Target, a bacterial NIPSNAP domain-containing protein: MRQYQLRNYYFSSSSAAADYLLRWRLHVDSLKIFNVETHGFFSASKEPNRVVALVSYPSGANPDDVIGAYMKSEEFKADMSGFDMLQMERVETLLLTPDTNSPLY

Starting antibody Fv: VH: EVQLVQSGPEVKKPGASIKVSCRASGYTLSQYRMTWVRQAPGQGLEWMGWILKALYMENSAQKFQGRVTMTTDTSTSTAYMEVRSLRSDDTAVYYCARFDRTRGRGIEEEYWGQGTLVTVSS VL: DIVMTQSPLSLPVTLGQPASISCRSSRGLLDDDGNISLNWFQQRPGQSPRRLIHNASNRDSGVPDRFSGSGSRTDFTLKISRVEAEDVGVYYCMQDLKHIYTFGQGTKVEIK

The predicted pose of the binder on its target:
């Protein structure tokens, strides 16, 4: 059973958040190389500085180690080309265990 | 509740190094920027740098670049700040702090450690 | 680097009277969303600093309403409408534009 994670990204400006949201189109593919599946990426209604993503990891994986390896990768660096990383304020994450009746499991 | 608890006071000789610890409770340390500030006796506040572990980011004031290392240990929820090649003018109270900026949400949070006195004398 | 200059550096005050502290930055502190990256901190004797004001004029939670911040672009003011004994300490302005932090020199407030 895969491990799900809700990821909340907060930015200094609404333009940085909008830019990062567009880059999630690239992250969908680059994350697959690391066995991370993207189930959705969203702007947050009435919070223009926030981007939300729902991802999942293989059942035996350590999510922090997988994301750490991804963020050091050439694939991530290419996705983020020209992005000012200082615009990222913080990341809040929540690990999720899908219910057996959930459409995602 | 969020708390930041720092290591106790230390006395060091010039040329030594010091590693100050800051144990965080009430939140996930790696997800927030941890900032280090110092204050020499009778002097003002001076920013040293910050680390944001979850995004593999850090920055430090130009004055400290090459001399200061900031790290985190997620398993113990503890941040560390090390100053190498200590001089007498590094005598100060060293603070860890968390300054949250959530301007899109209208909420900002701030937490400080109690400070760690480091005395550098020969 | 951004320079933050406070005035005065020492401010003897009378209980119950107003007090005013000035802070000037070497450049504008407006961010891309129109927020002002200017903060005010209070440090009471023997204590860690405490933020009073963020975004130039917004009081932090639990800060008495006798404290107010104002200003724009490069010129900022912290006011205490009626000074109380507990207001003794050092006050710092701080800019946090792009997460590069700069404190002013501090203003020592004392009861005369």
């Amino acid at each position: 059973m895969r491990q799900y994670q809700l990821r909340n990204y907060y930015f200094s400006s609404s333009s940085a958040a909008a830019d990062y949201l567009l880059r999630w189109r690239l992250h969908v593919d680059s994350l697959k190389i690391f066995n991370v599946e993207t189930h959705g990426f969203f702007s947050a209604s009435k919070e223009p500085n926030r981007v939300v993503a729902l991802v999942s990891y293989p059942s035996g994986a350590n999510p922090d180690d997988v994301i750490g390896a991804y963020m050091k990768s050439e694939e991530f660096k290419a996705d983020m080309s020209g992005f000012d990383m200082l615009q990222m304020e913080r990341v809040e994450t929540l690990l999720l265990t899908p219910d057996t009746n959930s459409p995602l499991y | 509740e969020v708390q930041l608890v720092q290591s106790g006071p230390e006395v060091k000789k010039p040329g030594a190094s010091i590693k100050v610890s800051c144990r965080a409770s009430g939140y996930t340390l790696s997800q927030y920027r941890m900032t280090w500030v110092r204050q020499a006796p009778g002097q003002g506040l001076e920013w040293m740098g910050w680390i944001l572990k979850a995004l593999y980011m850090e920055n430090s004031a130009q004055k400290f670049q090459g001399r200061v290392t900031m790290t985190t240990d997620t398993s113990t929820s503890t941040a560390y700040m090390e100053v190498r090649s200590l001089r007498s003018d590094d005598t100060a109270v060293y603070y860890c702090a968390r300054f949250d900026r959530t301007r899109g949400r209208g909420i900002e949070e701030e937490y400080w450690g109690q400070g760690t006195l480091v005395t550098v004398s020969s | 680097d951004i320079v933050m200059t406070q005035s005065p550096l020492s401010l003897p005050v009378t209980l119950g009277q107003p007090a005013s502290i000035s802070c000037r930055s070497s450049r504008g502190l407006l961010d891309d969303d129109g927020n002002i990256s200017l903060n005010w901190f209070q440090q009471r004797p023997g204590q860690s600093p405490r933020r009073l004001i963020h975004n130039a004029s917004n009081r932090d939670s639990g800060v008495p309403d006798r404290f107010s911040g104002s200003g724009s672009r490069t010129d900022f003011t912290l006011k205490i409408s009626r000074v109380e004994a507990e207001d003794v300490g050092v006050y710092y302005c701080m800019q946090d534009l792009k997460h590069i932090y700069t404190f002013g020199q501090g203003t020592k407030v004392e009861i005369k």

The site centred on the target's E89–T93 strand, along with helical residues G68, M71, K72, M85 and L86, loop residue M88, and a polar patch at S13 and S14. CDR-H1 lay against the strand, CDR-H2 covered the largely hydrophobic helical surface, and CDR-L1 met the serines. VH R33, VH R101 and VL H99 converged on target E89.

Binder residues carry a VH or VL prefix, and unprefixed residues belong to the target. Numbering is sequential along each chain. All structures and outcomes were model predictions, so experiments might show something different.

The first mutant, I to K at VH position 107, scored above the starting design and became the incumbent. Neither side chain at this CDR-H3 position made a lasting target contact, so the benefit was probably indirect. Elsewhere, VH R101 gained a hydrogen bond to S12, and VL K98 a salt bridge to D84.

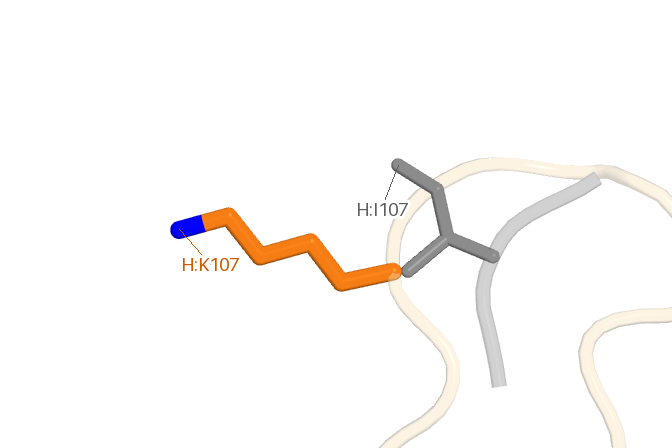
I to K at VH position 107, with the old side chain gray and the new one orange; target residues, blue in close-ups, are too distant to appear here. These views use one predicted model apiece and draw its polar contacts as dashes; a bond that most other predictions lack is treated as absent in the text.

Pairing R to S at VH position 33 with Y to L at VH position 56 gave a mutant far inferior by the score. VH R33 had formed a salt bridge with E89 and hydrogen bonds to the M88 and E89 backbone, beyond a serine's likely reach. VH Y56 had rested against G68, M71 and K72. The mutant could not be placed reliably on the target, and neither substitution could be singled out.

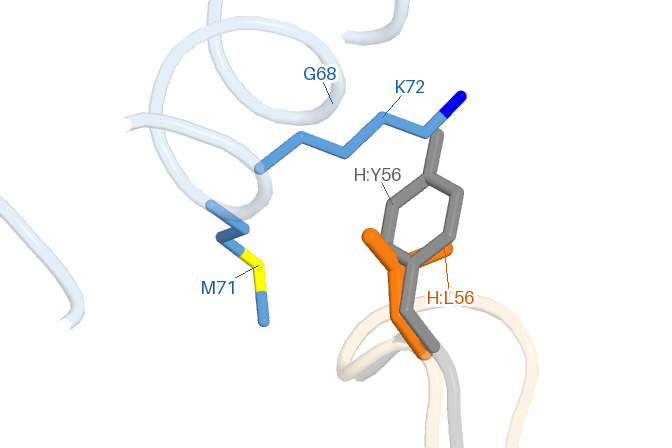
Y to L at VH position 56, beside target G68, M71 and K72.

With L to R at VH position 55 and R to K at VH position 103, the design was expected to be a weaker binder than the incumbent. Its binding geometry was uncertain. VH L55 had nestled among M71, M88 and V91, whereas VH R103 had only grazed S12 and N49. Putting a charge into the hydrophobic patch seemed the likelier cause.

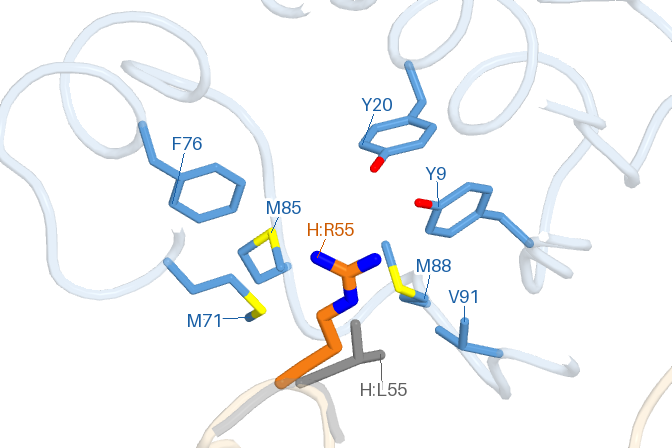
L to R at VH position 55, among target residues including M71, M88 and V91.

A mutant combining R to E at VH position 33, L to I at VH position 55 and R to K at VH position 105 scored far below the incumbent. No dependable complex emerged. Replacing the salt-bridge partner of E89 with an acid plausibly caused repulsion. Altered branching against M71, M88 and V91 may also have mattered, while VH R105 had hardly reached N49.

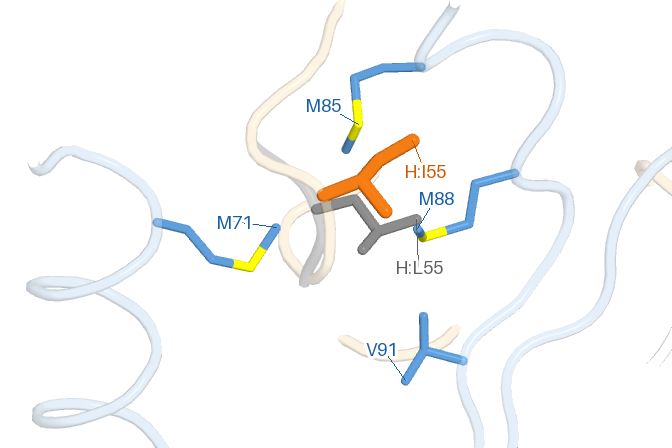
L to I at VH position 55, with target M71, M85, M88 and V91.

On its own, R to A at VH position 101 was inferior by the score. The CDR-H3 arginine had hydrogen-bonded to S12 and lain along E89 in a salt bridge. Alanine, short and neutral, only brushed E89, and the bridge from VL K98 to D84 also disappeared. A new hydrogen bond from the VH R103 backbone to N49 apparently did not compensate.

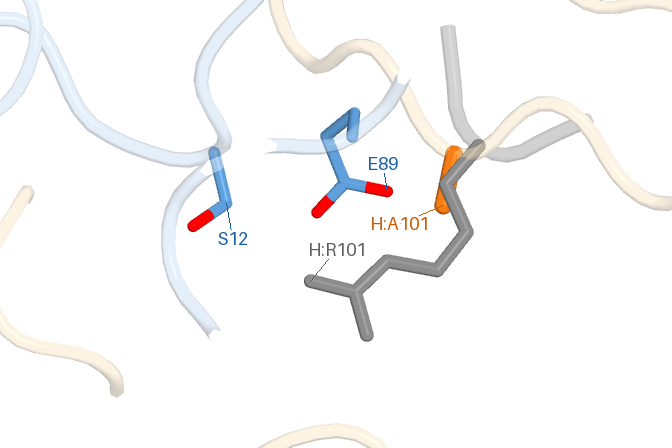
R to A at VH position 101, near target S12 and E89.

The substitution Q to T at VH position 31 scored below the incumbent. Threonine still packed against V91 and E92, but lost the hydrogen bond to T93 and the backbone pairing with V91, suggesting that the shorter, branched residue fitted the strand less well. VH T102 gained a hydrogen bond to R90, while VH R101 lost its bond to S12.

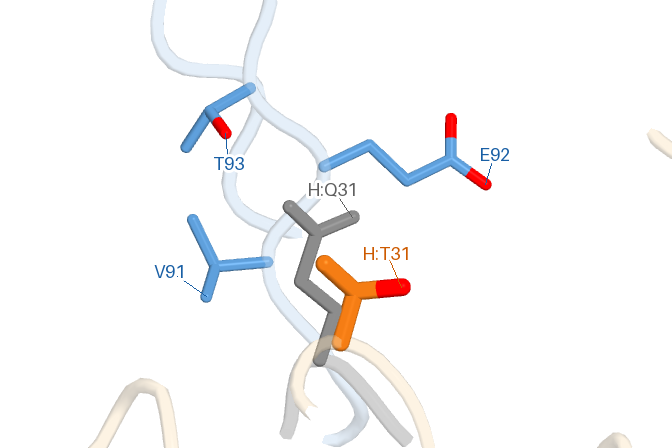
Q to T at VH position 31, alongside target V91, E92 and T93.

Together, Q to E at VH position 31 and G to Q at VH position 106 were superior by the score and were carried forward. Glutamate kept glutamine's strand contacts, adding packing against T93 and a hydrogen bond to its backbone, for which a carboxylate is a good acceptor. VH Q106 reached Y10 and hydrogen-bonded to R90, where glycine had made no stable contact. Either substitution could have helped, despite the loss of the bridge from VL K98 to D84.

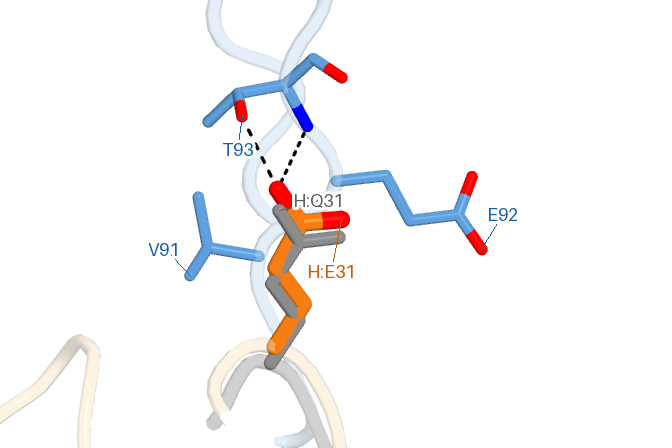
Q to E at VH position 31, alongside target V91, E92 and T93.

The mutant with L to Y at VH position 52 and A to S at VH position 54 was expected to be a much weaker binder. In CDR-H2, VH L52 had lightly touched E89 and R90, and VH A54 had skimmed M71 and V91. Extra bulk or polarity may have been hard to accommodate, but with no trustworthy pose, these faint contacts did not explain the drop.

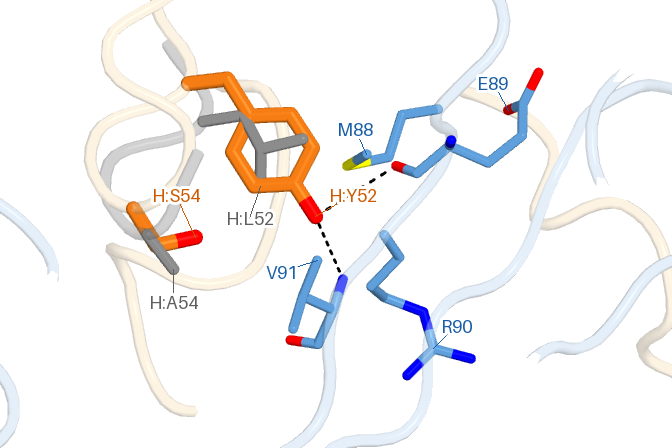
L to Y at VH position 52 and A to S at VH position 54, facing target M88 through V91.

Combining R to F at VH position 101 with D to P at VL position 33 left the score about level, and the incumbent stayed. Phenylalanine gave up the E89 salt bridge and S12 hydrogen bond. Proline remained against S13 but lost the bonds to S14 and N49, and CDR-H1 lost backbone bonds to V91 and M88. A new salt bridge from VH D100 to R90 may have partly offset these losses.

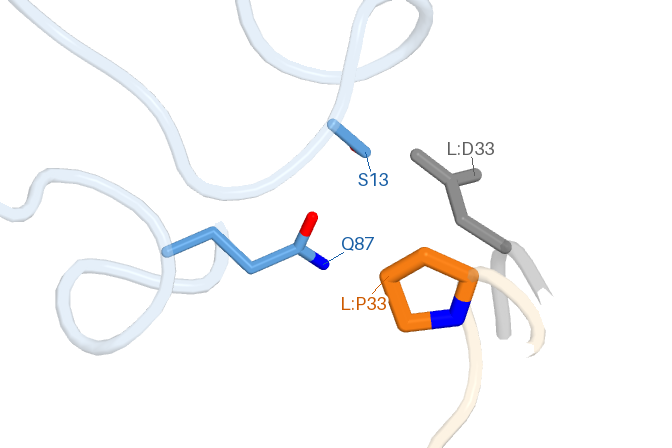
D to P at VL position 33, near target S13 and Q87, with the old binder overlaid on the new pose.

By the score, M to W at VH position 57 was far inferior. The flexible methionine had lain against helical M85 and L86. No convincing pose was found with tryptophan, whose large, rigid ring probably did not fit there.

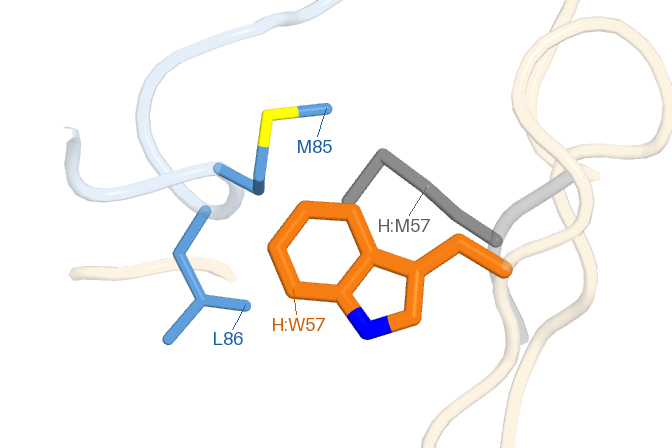
M to W at VH position 57, beside target M85 and L86.

The combination of E to Q at VH position 31, R to N at VH position 33 and D to T at VL position 31 scored far below the incumbent. Its placement was unresolved. Glutamine had already proved compatible with the strand, and VL D31 had scarcely met S12. Suspicion therefore fell on losing VH R33 and its hydrogen bonds to the M88 and E89 backbone.

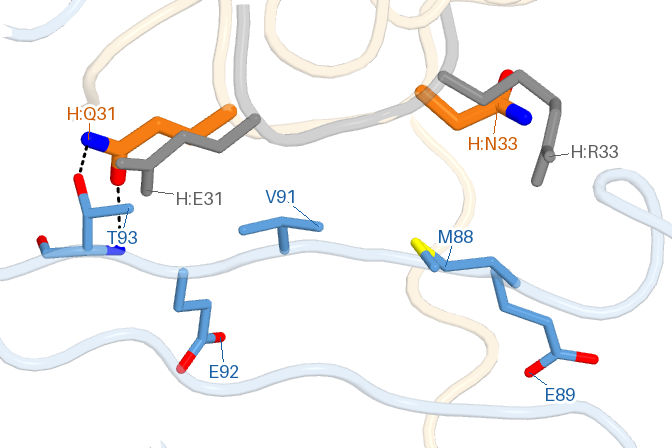
E to Q at VH position 31 and R to N at VH position 33, with target M88, E89 and V91 through T93.

With Y to S at VH position 56 and D to L at VL position 31, a much weaker binder was expected. Serine kept none of tyrosine's packing against G68, M71 and K72. VL L31 stayed at the fringe of S12, but nearby VL D33 lost its hold on S13 and S14. Either patch could have accounted for the decline.

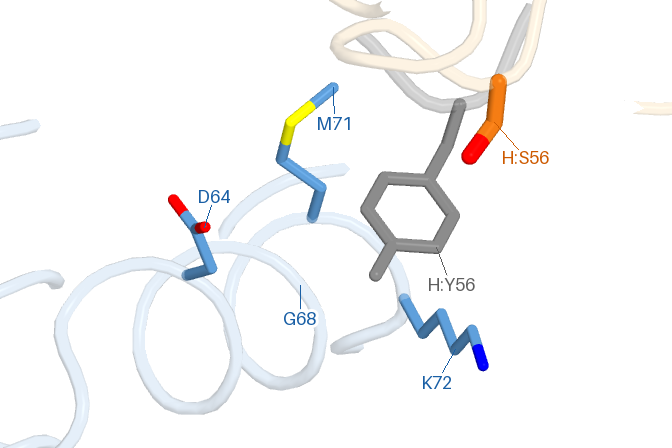
Y to S at VH position 56, near target D64, G68, M71 and K72.

A mutant carrying Y to L at VH position 56 and M to I at VH position 57 scored above the incumbent and replaced it. Leucine left G68 but held M71 and K72, while isoleucine kept M85 and exchanged L86 for M88. VH L52, VH L55 and VH N59 gained packing against R90, Y9 and L86, respectively, suggesting that compact hydrophobic residues let CDR-H2 settle closer. In hindsight, the earlier mutant containing VH L56 had probably suffered from losing VH R33.

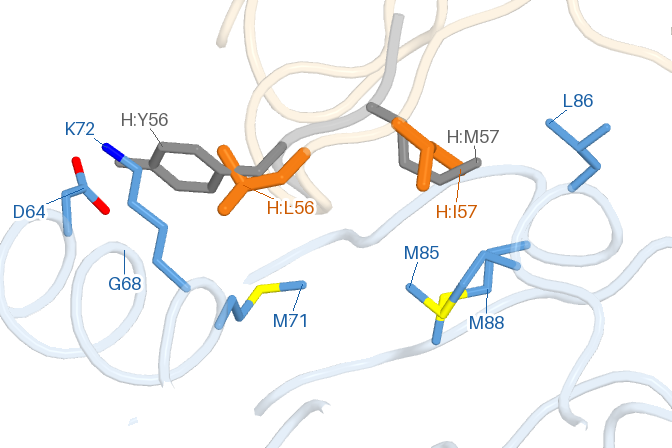
Y to L at VH position 56 and M to I at VH position 57, with target residues including M71, K72, M85 and M88.

Introducing L to A at VH position 55, R to K at VH position 101 and I to P at VL position 100 gave an expected stronger binder, which became the incumbent. Alanine traded leucine's packing against Y9, M71, M88 and V91 for glancing contacts, but VH L52 now pressed on M88 and VH A54 on V91, perhaps using the freed space. Lysine preserved the E89 salt bridge. VL position 100 had no steady contact before or after, though VL H99 lost a hydrogen bond to the L86 backbone. No substitution's contribution was isolated.

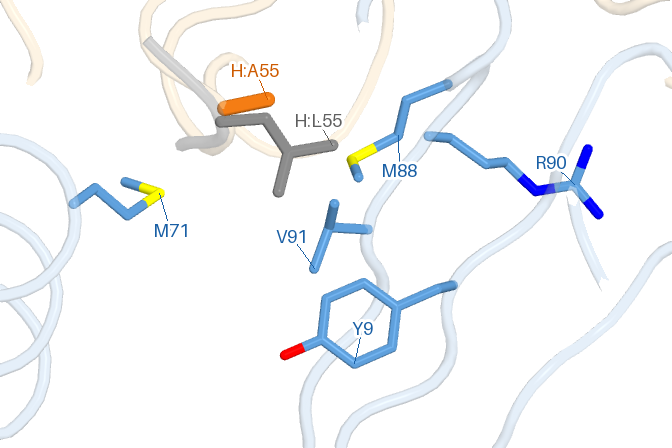
L to A at VH position 55, among target Y9, M71, M88, R90 and V91.

The substitution L to K at VH position 52 scored far below the incumbent. Leucine had packed against M88 and R90, and lysine yielded no reliable pose. Burying a positive charge beside the target's arginine was a plausible cause.

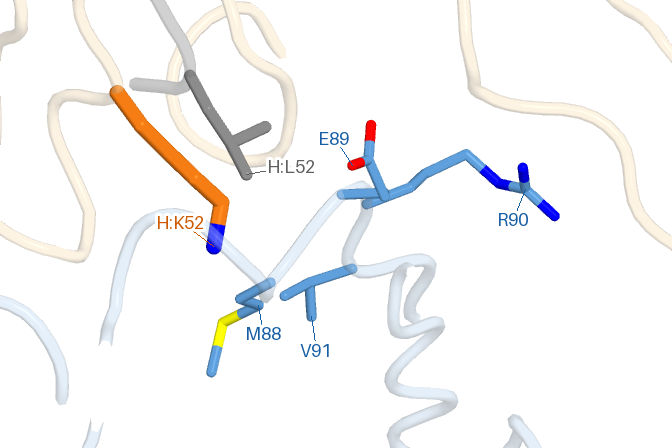
L to K at VH position 52, facing target M88 through V91.

The best design was thus the incumbent carrying VH E31, VH A55, VH L56, VH I57, VH K101, VH Q106, VH K107 and VL P100. It scored far above the start, and its interface was predicted with confidence.

Final sequence: VH: EVQLVQSGPEVKKPGASIKVSCRASGYTLSEYRMTWVRQAPGQGLEWMGWILKAALIENSAQKFQGRVTMTTDTSTSTAYMEVRSLRSDDTAVYYCARFDKTRGRQKEEEYWGQGTLVTVSS VL: DIVMTQSPLSLPVTLGQPASISCRSSRGLLDDDGNISLNWFQQRPGQSPRRLIHNASNRDSGVPDRFSGSGSRTDFTLKISRVEAEDVGVYYCMQDLKHPYTFGQGTKVEIK

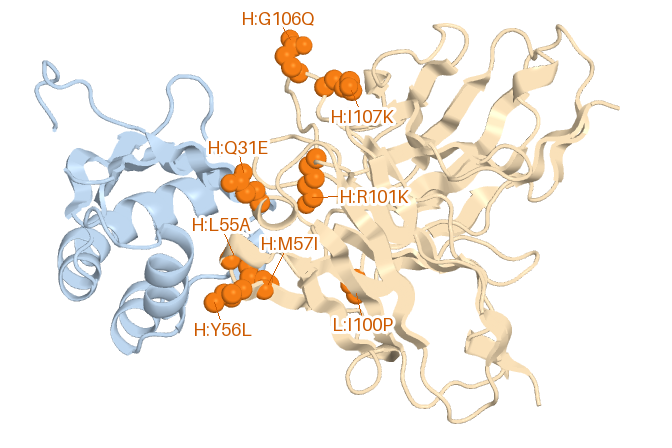
The final complex, with the target pale blue, the binder pale orange and side chains differing from the start as orange spheres.

Overall, the predictions favored polar contacts along the target strand: VH E31 at V91 and T93, VH Y32 at R90 and E92, and VH R33 at E89. Every mutant lacking that arginine fared far worse, though each carried other substitutions. Lysine or arginine at VH position 101 also suited E89, and VL D33 bonded to S14, but one mutant lost both at little cost.

Against the hydrophobic surface, the predictions favored retaining VH W50 on L86, with compact nonpolar residues nearby: leucine at VH positions 52 and 56, alanine at 54 and 55, and isoleucine at 57. They argued against lysine at VH position 52, tryptophan at 57, threonine at 31 and alanine at 101. Less certainly, because the evidence came from combinations, they also disfavored tyrosine at VH position 52, arginine at 55 and serine at 56.